An arginine in a loop just beyond a helix was the most distinctive residue of this site, offering a binder both a positive charge and a long side chain to rest against. It belonged to an Spx/MgsR family RNA polymerase-binding regulatory protein from Alphaproteobacteria, and the binder was a nanobody. Every structure and binding effect described here was predicted by computation rather than measured.

The target sequence was: MLKMFGLKKCSTCQKAMGYLDEKRKAYHFSDVKEDELSKDQVAKWSKALGGWEKMINRAGYTWRGLPKAETENLTEAKAVTLALKNPSLIRRPLIEHKDGSVTVGFSEKVRGFIG

The starting nanobody was: EVQLVESGGGVVQPGGSLRLSCVASRITLSEYSLAWYRQTPGNQRDWLATIDKYGLAVYADSVKGRFTVSRDNAKNTVYLQMNSLRPEDTALYYCRDNYYGYWGQGTLVTVSS

Folding the sequences together gives this model.
């Protein structure tokens, strides 16, 4: 079962859903602001991606609006906590593939993994 | 097991409108997404639109602006409003859940000049 996480109004998430439905792939979509995330899940995502920098979007207004004390000197544990408090920081869509691998975004490479 | 039943198909003139219904049982639509597809003879089923469990819709380019998908959770029903129908919209229309992969039996739409 492919599991996709993001925001329902995110255009890339919507494109991903259209692609999956066109290919008739089974999937589950969760909006990270509507549905609760667990600490363990977010930590697993960060590890699978190769670190919190690969998971967290630092280019947007959510990141820039955070207190410096919360964003400086991030460890993996601190970054996971920050993402749980601010789910929109997680790069979208985040996809858990059937083989247990994790990707972010919906590039041609990600589409190639899906098939 | 999930059951999906489409209805509302019929014969309409070009430029006309139809509203299709998909009634679900054994799933709660507030927790699942449903999608509409159509099939012409000799072809695969083409995706048209999806409405997610949050009520947000995604459309294929071929029907964007003409078709609208909506849901009524109290009736466990998803609708497809089809406007400005063309002869090429003639097809058997199906709903499908994207979690379990169940299909309805289909409802026939004929757009005849």
């Amino acid at each position: 079962m492919l599991k996709m996480f993001g925001l329902k109004k995110c255009s890339t998430c919507q494109k991903a859903m259209g692609y999956l439905d066109e290919k008739r792939k089974a999937y589950h979509f969760s909006d990270v602001k509507e549905d609760e995330l667990s600490k363990d899940q977010v930590a697993k995502w960060s590890k699978a991606l190769g670190g919190w920098e690969k998971m967290i979007n630092r280019a947007g207004y959510t990141w820039r609006g955070l207190p410096k004390a919360e964003t400086e000197n991030l460890t993996e544990a601190k970054a996971v906590t920050l993402a749980l408090k601010n789910p929109s920081l997680i790069r979208r869509p985040l996809i858990e593939h059937k083989d247990g691998s994790v990707t972010v975004g919906f590039s041609e490479k990600v589409r190639g993994f899906i098939g | 097991e999930v059951q999906l039943v489409e209805s509302g198909g019929g014969v309409v003139q070009p430029g006309g409108s139809l509203r299709l219904s998909c009634v679900a049982s054994r799933i709660t639509l507030s927790e699942y997404s449903l999608a509409w597809y159509r099939q012409t003879p000799g072809n695969q089923r083409d995706w048209l639109a999806t409405i997610d469990k949050y009520g947000l819709a995604v459309y294929a380019d071929s029907v964007k602006g003409r078709f609208t998908v909506s849901r009524d959770n109290a009736k466990n029903t998803v609708y497809l409003q089809m406007n400005s129908l063309r002869p090429e919209d003639t097809a058997l229309y199906y709903c499908r859940d994207n979690y379990y992969g169940y299909w309805g039996q289909g409802t026939l739409v004929t757009v005849s000049s």

Residues are numbered sequentially along each chain, without an antibody scheme. Initially, the nanobody's framework and CDR3 met that arginine, Arg24. CDR2 reached from the target's helix to its acidic loop around Asp35, while CDR3 also lay along target Tyr27. Each trial made swaps in the running best, at first the starting nanobody.

Trial 1 combined T50I and Y54Q in CDR2. Thr50 had hydrogen-bonded to target Asp21, while Tyr54 lay against the target's Lys8, Phe29 and Glu34 and bonded to its Asp35 and Asp31 backbone. The variant was predicted to be a far worse binder than the running best. It had no reliable pose, perhaps because a hydroxyl and a broad aromatic contact disappeared together.

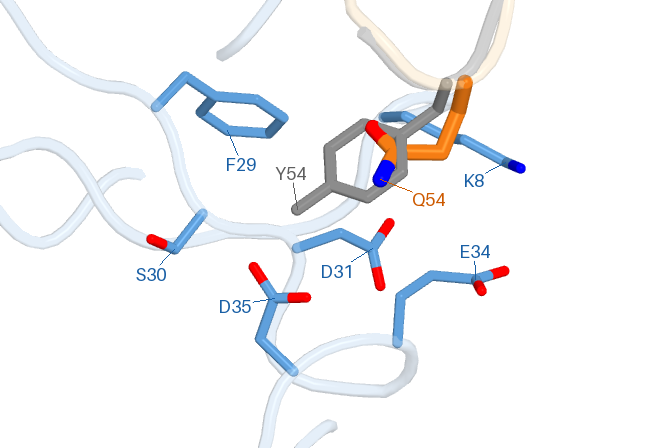
Y54Q is overlaid on the earlier pose near target Lys8, Phe29 and Asp35, with the old side chain gray, the new orange and target residues blue. In every panel, a dashed line is a polar contact in that particular model; the text goes by what most predictions agree on, which may be fewer bonds.

Trial 2 made V58I in CDR2, where valine had touched Gln14 of the target's helix. With isoleucine in place, computed binding was stronger, and the swap was carried forward. Ile58 reached target Met17 as well as Gln14, suggesting that its extra carbon covered more nonpolar surface. Elsewhere, framework Gln44 gained a hydrogen bond to target Arg24.

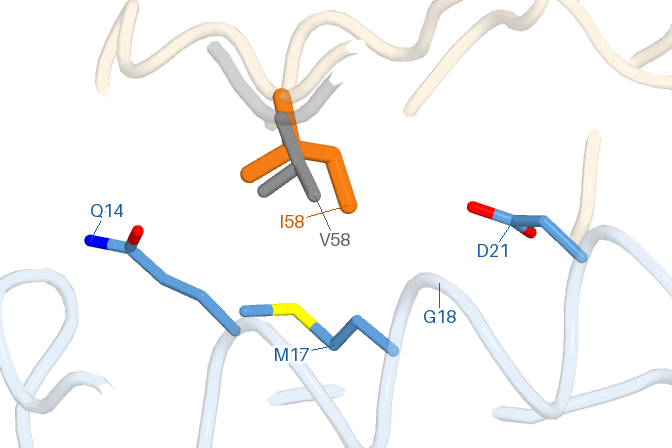
V58I is shown with target Gln14 and Met17.

Trial 3 paired Y54D with I58V, altering the ring at the target's acidic loop and the contact with its Met17. These swaps were expected to weaken binding greatly, and no pose was trustworthy. The variant amounted to the starting nanobody with Asp54, implicating the missing ring or repulsion between carboxylates.

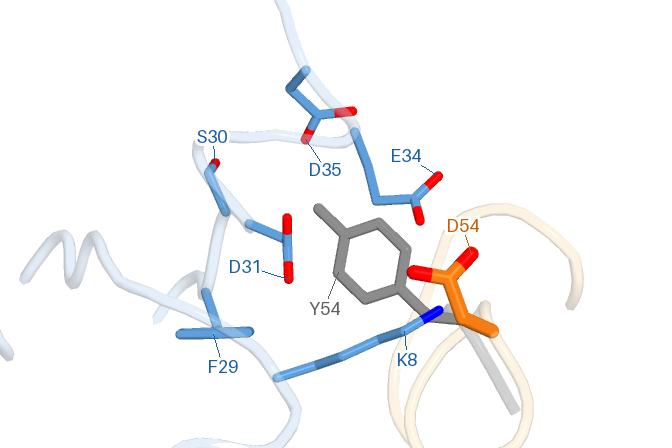
Y54D is overlaid on the earlier pose near target Asp31, Glu34 and Asp35.

Trial 4 introduced N98S and Y99R in CDR3. Asn98 had bonded to target Tyr27 through both backbone and side chain, and Tyr99 had rested on target Met1 and His28. The variant was modelled as a much poorer binder. Arg99 kept both neighbours and Ser98 kept the backbone bond, but the side-chain bond was lost, which may have contributed.

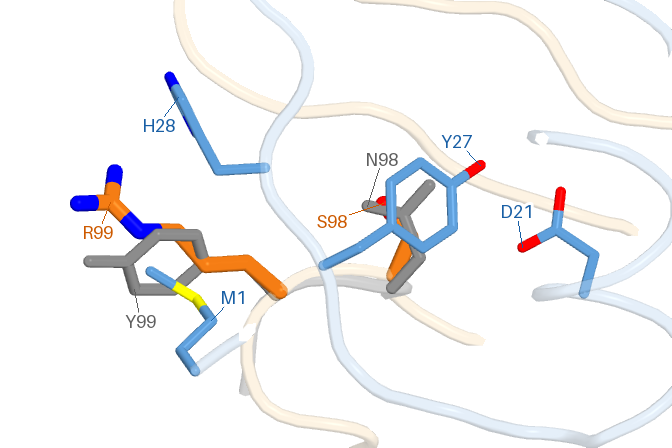
N98S and Y99R are shown with target Met1, Tyr27 and His28.

Trial 5 changed the same contacts with N98S and Y99K. With these in place, predicted binding was far weaker. Ser98 again held only the backbone bond, Lys99 touched target Met1 without His28, and several framework contacts with target Arg24 vanished, suggesting a loosening beyond CDR3.

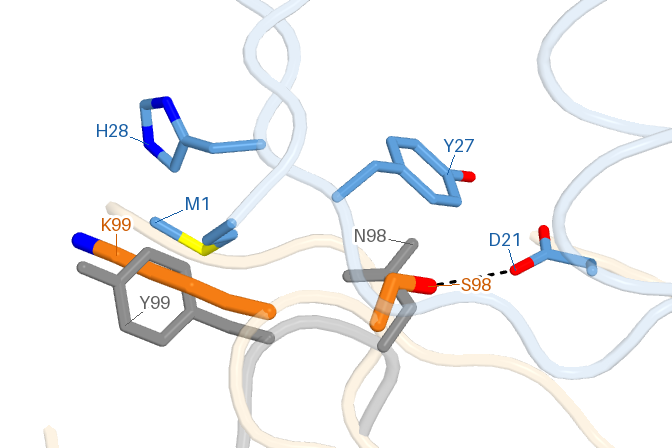
N98S and Y99K are shown with target Met1, Tyr27 and His28.

Trial 6 combined Y54I, I58S, N98Y and Y99W, whose original residues had met the target's acidic loop, helix, Tyr27 and Met1, respectively. The set was expected to weaken binding sharply. No dependable pose emerged, so the loss could not be traced to any one contact.

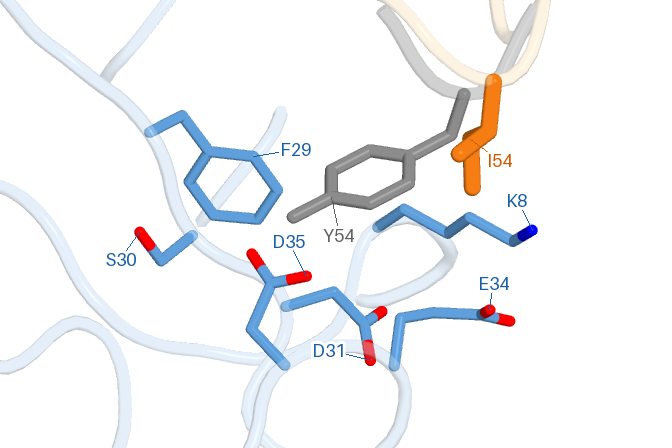
Y54I is overlaid on the earlier pose near target Phe29 and Asp35.

Trial 7 made S33D, L56Y, A57T and Y99K. Ser33 and Ala57 had lacked steady contacts, whereas Leu56 had touched target Lys8 and Gln14, and Tyr99 target Met1 and His28. The variant was predicted to bind far less well. Its placement was uncertain, leaving the cause unexplained.

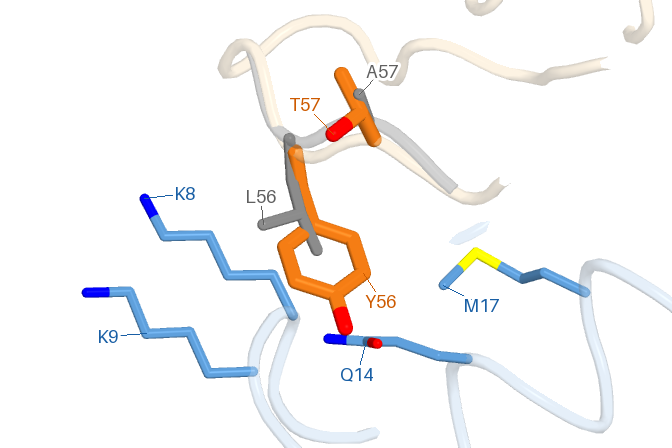
L56Y and A57T are overlaid on the earlier pose near target Lys8 and Gln14.

Trial 8 brought together D52W, K53W, R96D and N98W. Asp52 had grazed target Lys8 and Phe29, Lys53 had formed a salt bridge with target Asp35, and Arg96 and Asn98 had bonded to target Arg24 and Tyr27. With these swaps, computed binding was much weaker and no pose was secure. Three bulky rings and a charge reversal plausibly overwhelmed a largely polar surface.

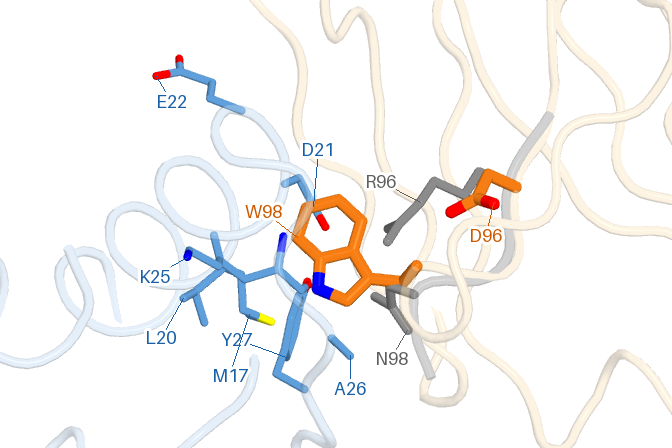
N98W and R96D are overlaid on the earlier pose near target Asp21 and Tyr27.

Trial 9 used Y54L and Y99G to replace the rings lying on the target's acidic loop and on its Met1 and His28. The pair was expected to impair binding severely. The nanobody could not be placed reliably, possibly because leucine offered no side-chain hydrogen bonds and glycine no side chain to pack.

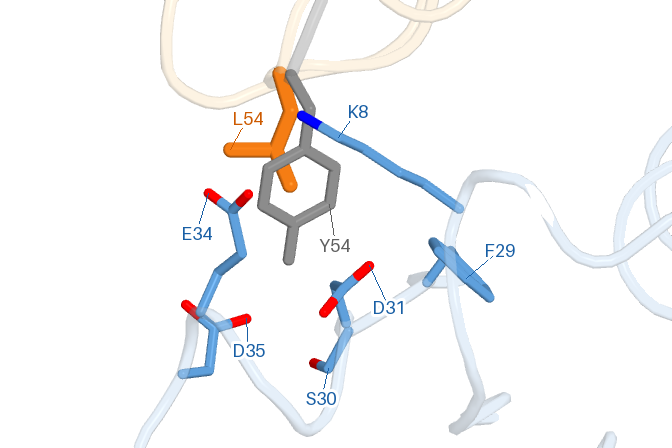
Y54L is shown with target Phe29, Asp31 and Asp35.

Trial 10 joined Y54N, again at the acidic loop, to R96K, where arginine had lain against target Arg24 and bonded to its backbone. The variant was a far worse predicted binder, with no settled pose. Retaining polarity and charge apparently did not make up for the shapes of the original side chains.

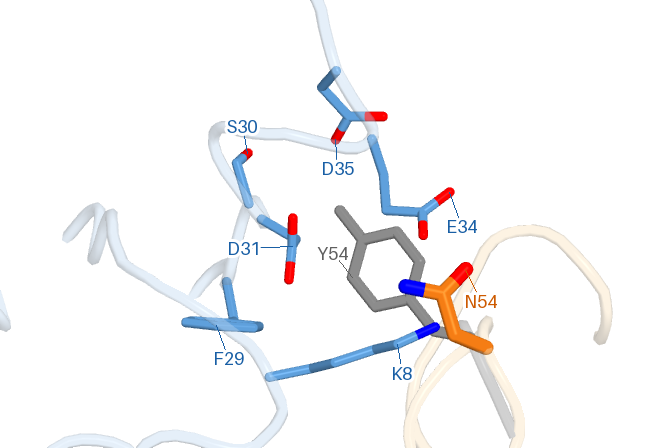
Y54N is overlaid on the earlier pose near target Asp31 and Asp35.

Trial 11 combined D52N and L56Y, both beside target Lys8, with N98S and Y99R, at the contacts with target Tyr27, Met1 and His28. With all four in place, modelled binding was about the same, and the running best was retained. Asn52 now bonded to the backbone of target Lys8 and touched Met17, while Tyr56 lay on target Lys8 and Lys9. Since the CDR3 pair alone had fared badly in trial 4, one or both CDR2 swaps seemed to compensate.

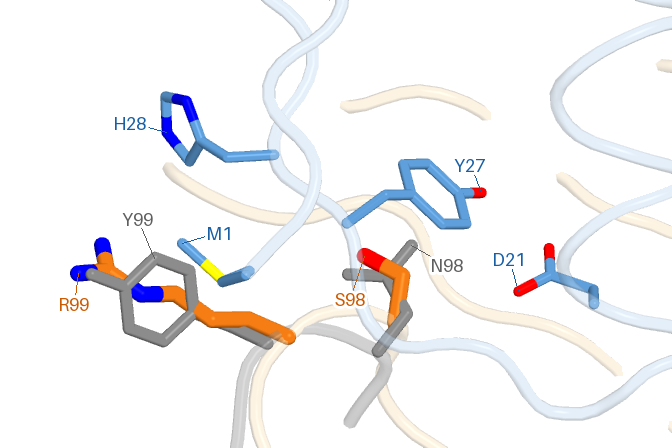
N98S and Y99R are shown with target Met1, Tyr27 and His28.

Trial 12 made K53L and N98T, at the salt bridge to target Asp35 and the bonds to target Tyr27. The swaps were expected to weaken binding greatly, and the pose was unresolved. Leucine could not form that bridge, although threonine may also have fitted poorly.

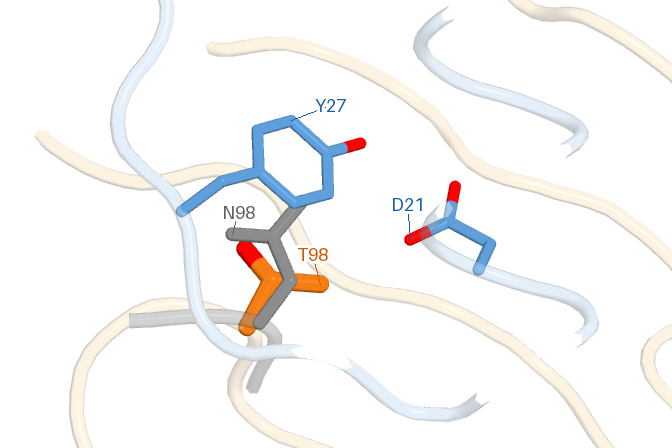
N98T is overlaid on the earlier pose near target Asp21 and Tyr27.

Trial 13 introduced E31I, D52N, N98Q and Y99M. The binder's Glu31 had brushed target His28, and its Asp52 target Lys8 and Phe29, while Asn98 and Tyr99 held target Tyr27, Met1 and His28. The variant was predicted to be a better binder and became the running best. Gln98 kept the backbone bond and hydrogen-bonded to target Asp21, Met99 preserved the tyrosine's contacts, and binder Tyr100 reached target Met1. Ile31 and Asn52 made little or no contact. The longer amide may have helped, as may removing two negative charges near an acidic site, but no swap was isolated.

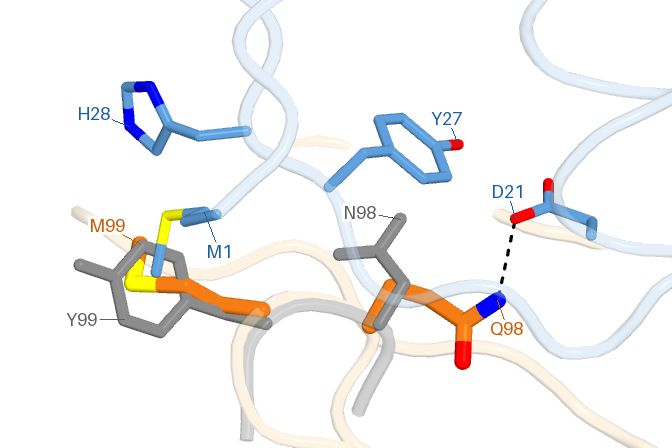
N98Q and Y99M are shown with target Met1, Asp21, Tyr27 and His28.

Trial 14 combined T50V, L56G, I58L and R96K. The first three positions had lined the target's helix at Asp21, Gln14 and Met17, and Arg96 had held target Arg24. With these swaps, predicted binding was far weaker, without a credible pose. Valine's lack of a hydroxyl and glycine's lack of bulk were possible causes.

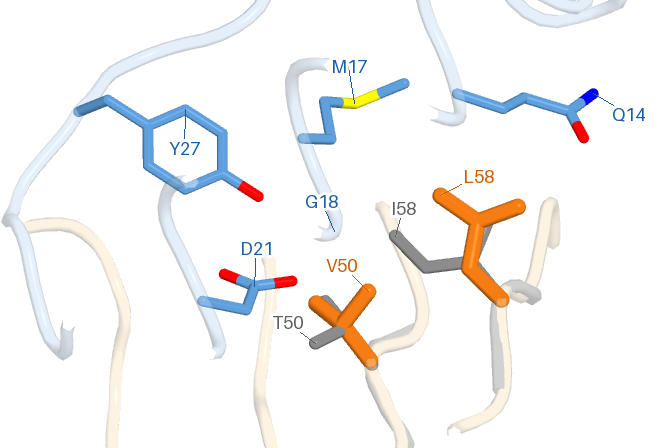
I58L and T50V are overlaid on the earlier pose near target Gln14, Met17 and Asp21.

Trial 15 made K53V and Y54F, changing both partners of target Asp35. The pair was expected to reduce binding sharply, and no reliable complex formed in the model. Because phenylalanine preserved the ring, the result suggested that the lysine's charge, the tyrosine's hydroxyl or both mattered.

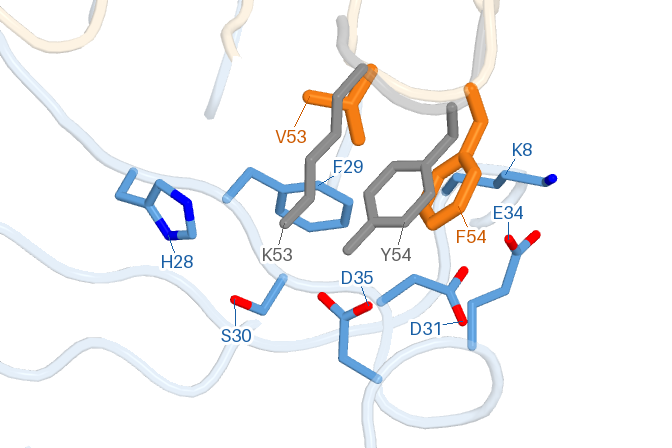
Y54F and K53V are overlaid on the earlier pose near target Phe29 and Asp35.

Trial 16 placed T50N, L56F and I58F at the contacts with the target's helix, and R96L at the contact with its Arg24. The variant was computed to be a much worse binder. Its pose was doubtful, so crowding by the rings and loss of the arginine's hydrogen bond remained conjectures.

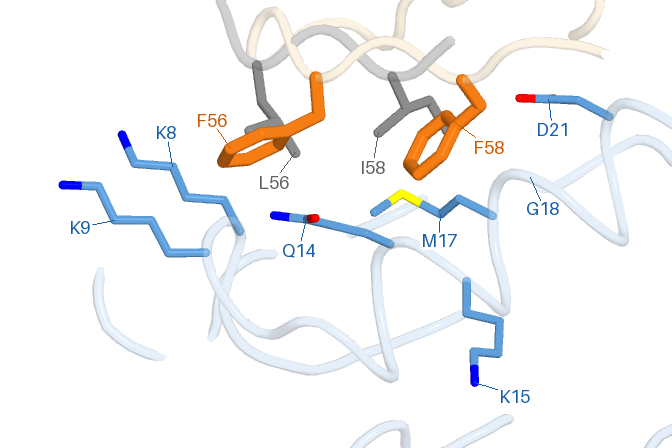
I58F and L56F are shown with target Lys8, Gln14 and Met17.

Trial 17 paired L56D with Q98N. Leu56 had touched target Lys8 and Gln14, and Gln98 had bonded to target Asp21 and Tyr27. With both swaps, modelled binding was far weaker. The nanobody adopted a different pose, with Asp56 forming a salt bridge to target Arg24 and Asn98 only skimming target Met17 and Phe29. The new bridge apparently could not replace the former interface.

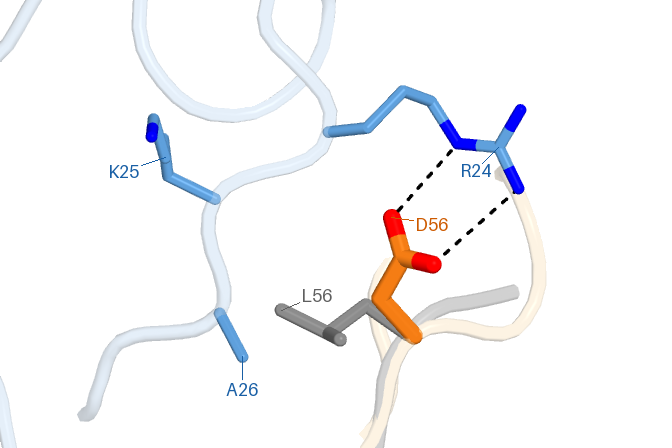
L56D is shown near target Arg24, Lys25 and Ala26, with the old binder overlaid on the new pose.

Trial 18 made Y32D in CDR1 and A57T in CDR2, where neither residue had touched the target consistently. The swaps were expected to improve binding, and both were carried forward. Asp32 hydrogen-bonded to target His28, while Thr57 made no steady contact and neighbouring Leu56 exchanged target Lys8 for Met17. Pairing a carboxylate with histidine was a plausible benefit, although an indirect effect of threonine could not be excluded.

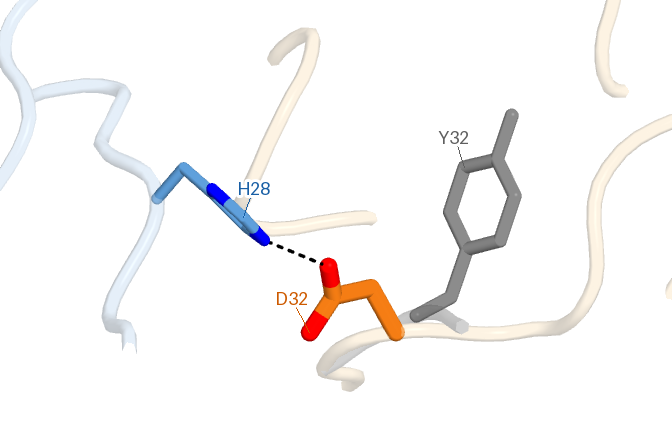
Y32D is shown with target His28.

Trial 19 combined K53V and Y54D at the salt bridge and ring facing the target's acidic loop. The variant was predicted to be a far worse binder and lacked a convincing pose. Removing a positive charge while adding a negative one probably made this surface repulsive.

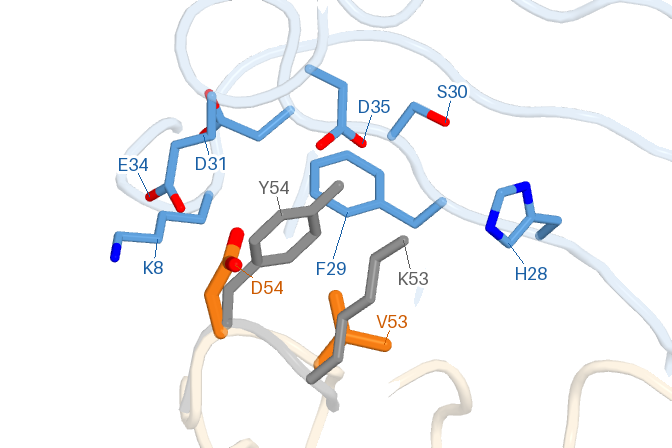
Y54D and K53V are overlaid on the earlier pose near target Asp31, Glu34 and Asp35.

The overall best was the design from trial 18, which carried E31I, Y32D, D52N, A57T, V58I, N98Q and Y99M and was predicted to bind far better than the starting nanobody.

Its sequence was: EVQLVESGGGVVQPGGSLRLSCVASRITLSIDSLAWYRQTPGNQRDWLATINKYGLTIYADSVKGRFTVSRDNAKNTVYLQMNSLRPEDTALYYCRDQMYGYWGQGTLVTVSS

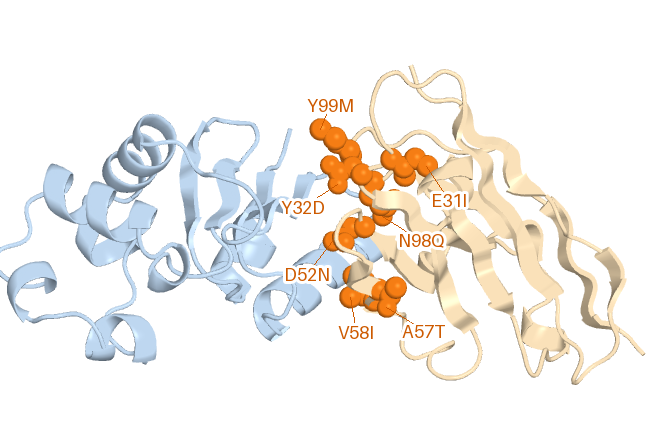
The final complex is shown with the target pale blue, the binder pale orange and the changed side chains as orange spheres.

Taken together, the predictions favored a binder that met the target's acidic loop with a positive Lys53 and an aromatic, hydrogen-bonding Tyr54. Along the helix they favored medium-sized aliphatic residues, Leu56 and Ile58, over target Gln14 and Met17, with polar Thr50 and Gln98 bonding to target Asp21. The preferred design also paired its CDR3 backbone with target Tyr27, covered target Met1 with Met99 and Tyr100, and offered Asp32 to target His28. Its framework Trp47 rested on the helix, while Tyr37, Gln44, Arg45, Arg96 and Trp103 surrounded target Arg24.

The predictions disfavored every variant that replaced binder Thr50, Lys53, Tyr54 or Arg96, as well as those with an acid or glycine at position 56. Because most swaps came in groups, these preferences were largely inferences about combinations. The clearest evidence on single positions supported isoleucine over valine at 58 and argued against aspartate at 54.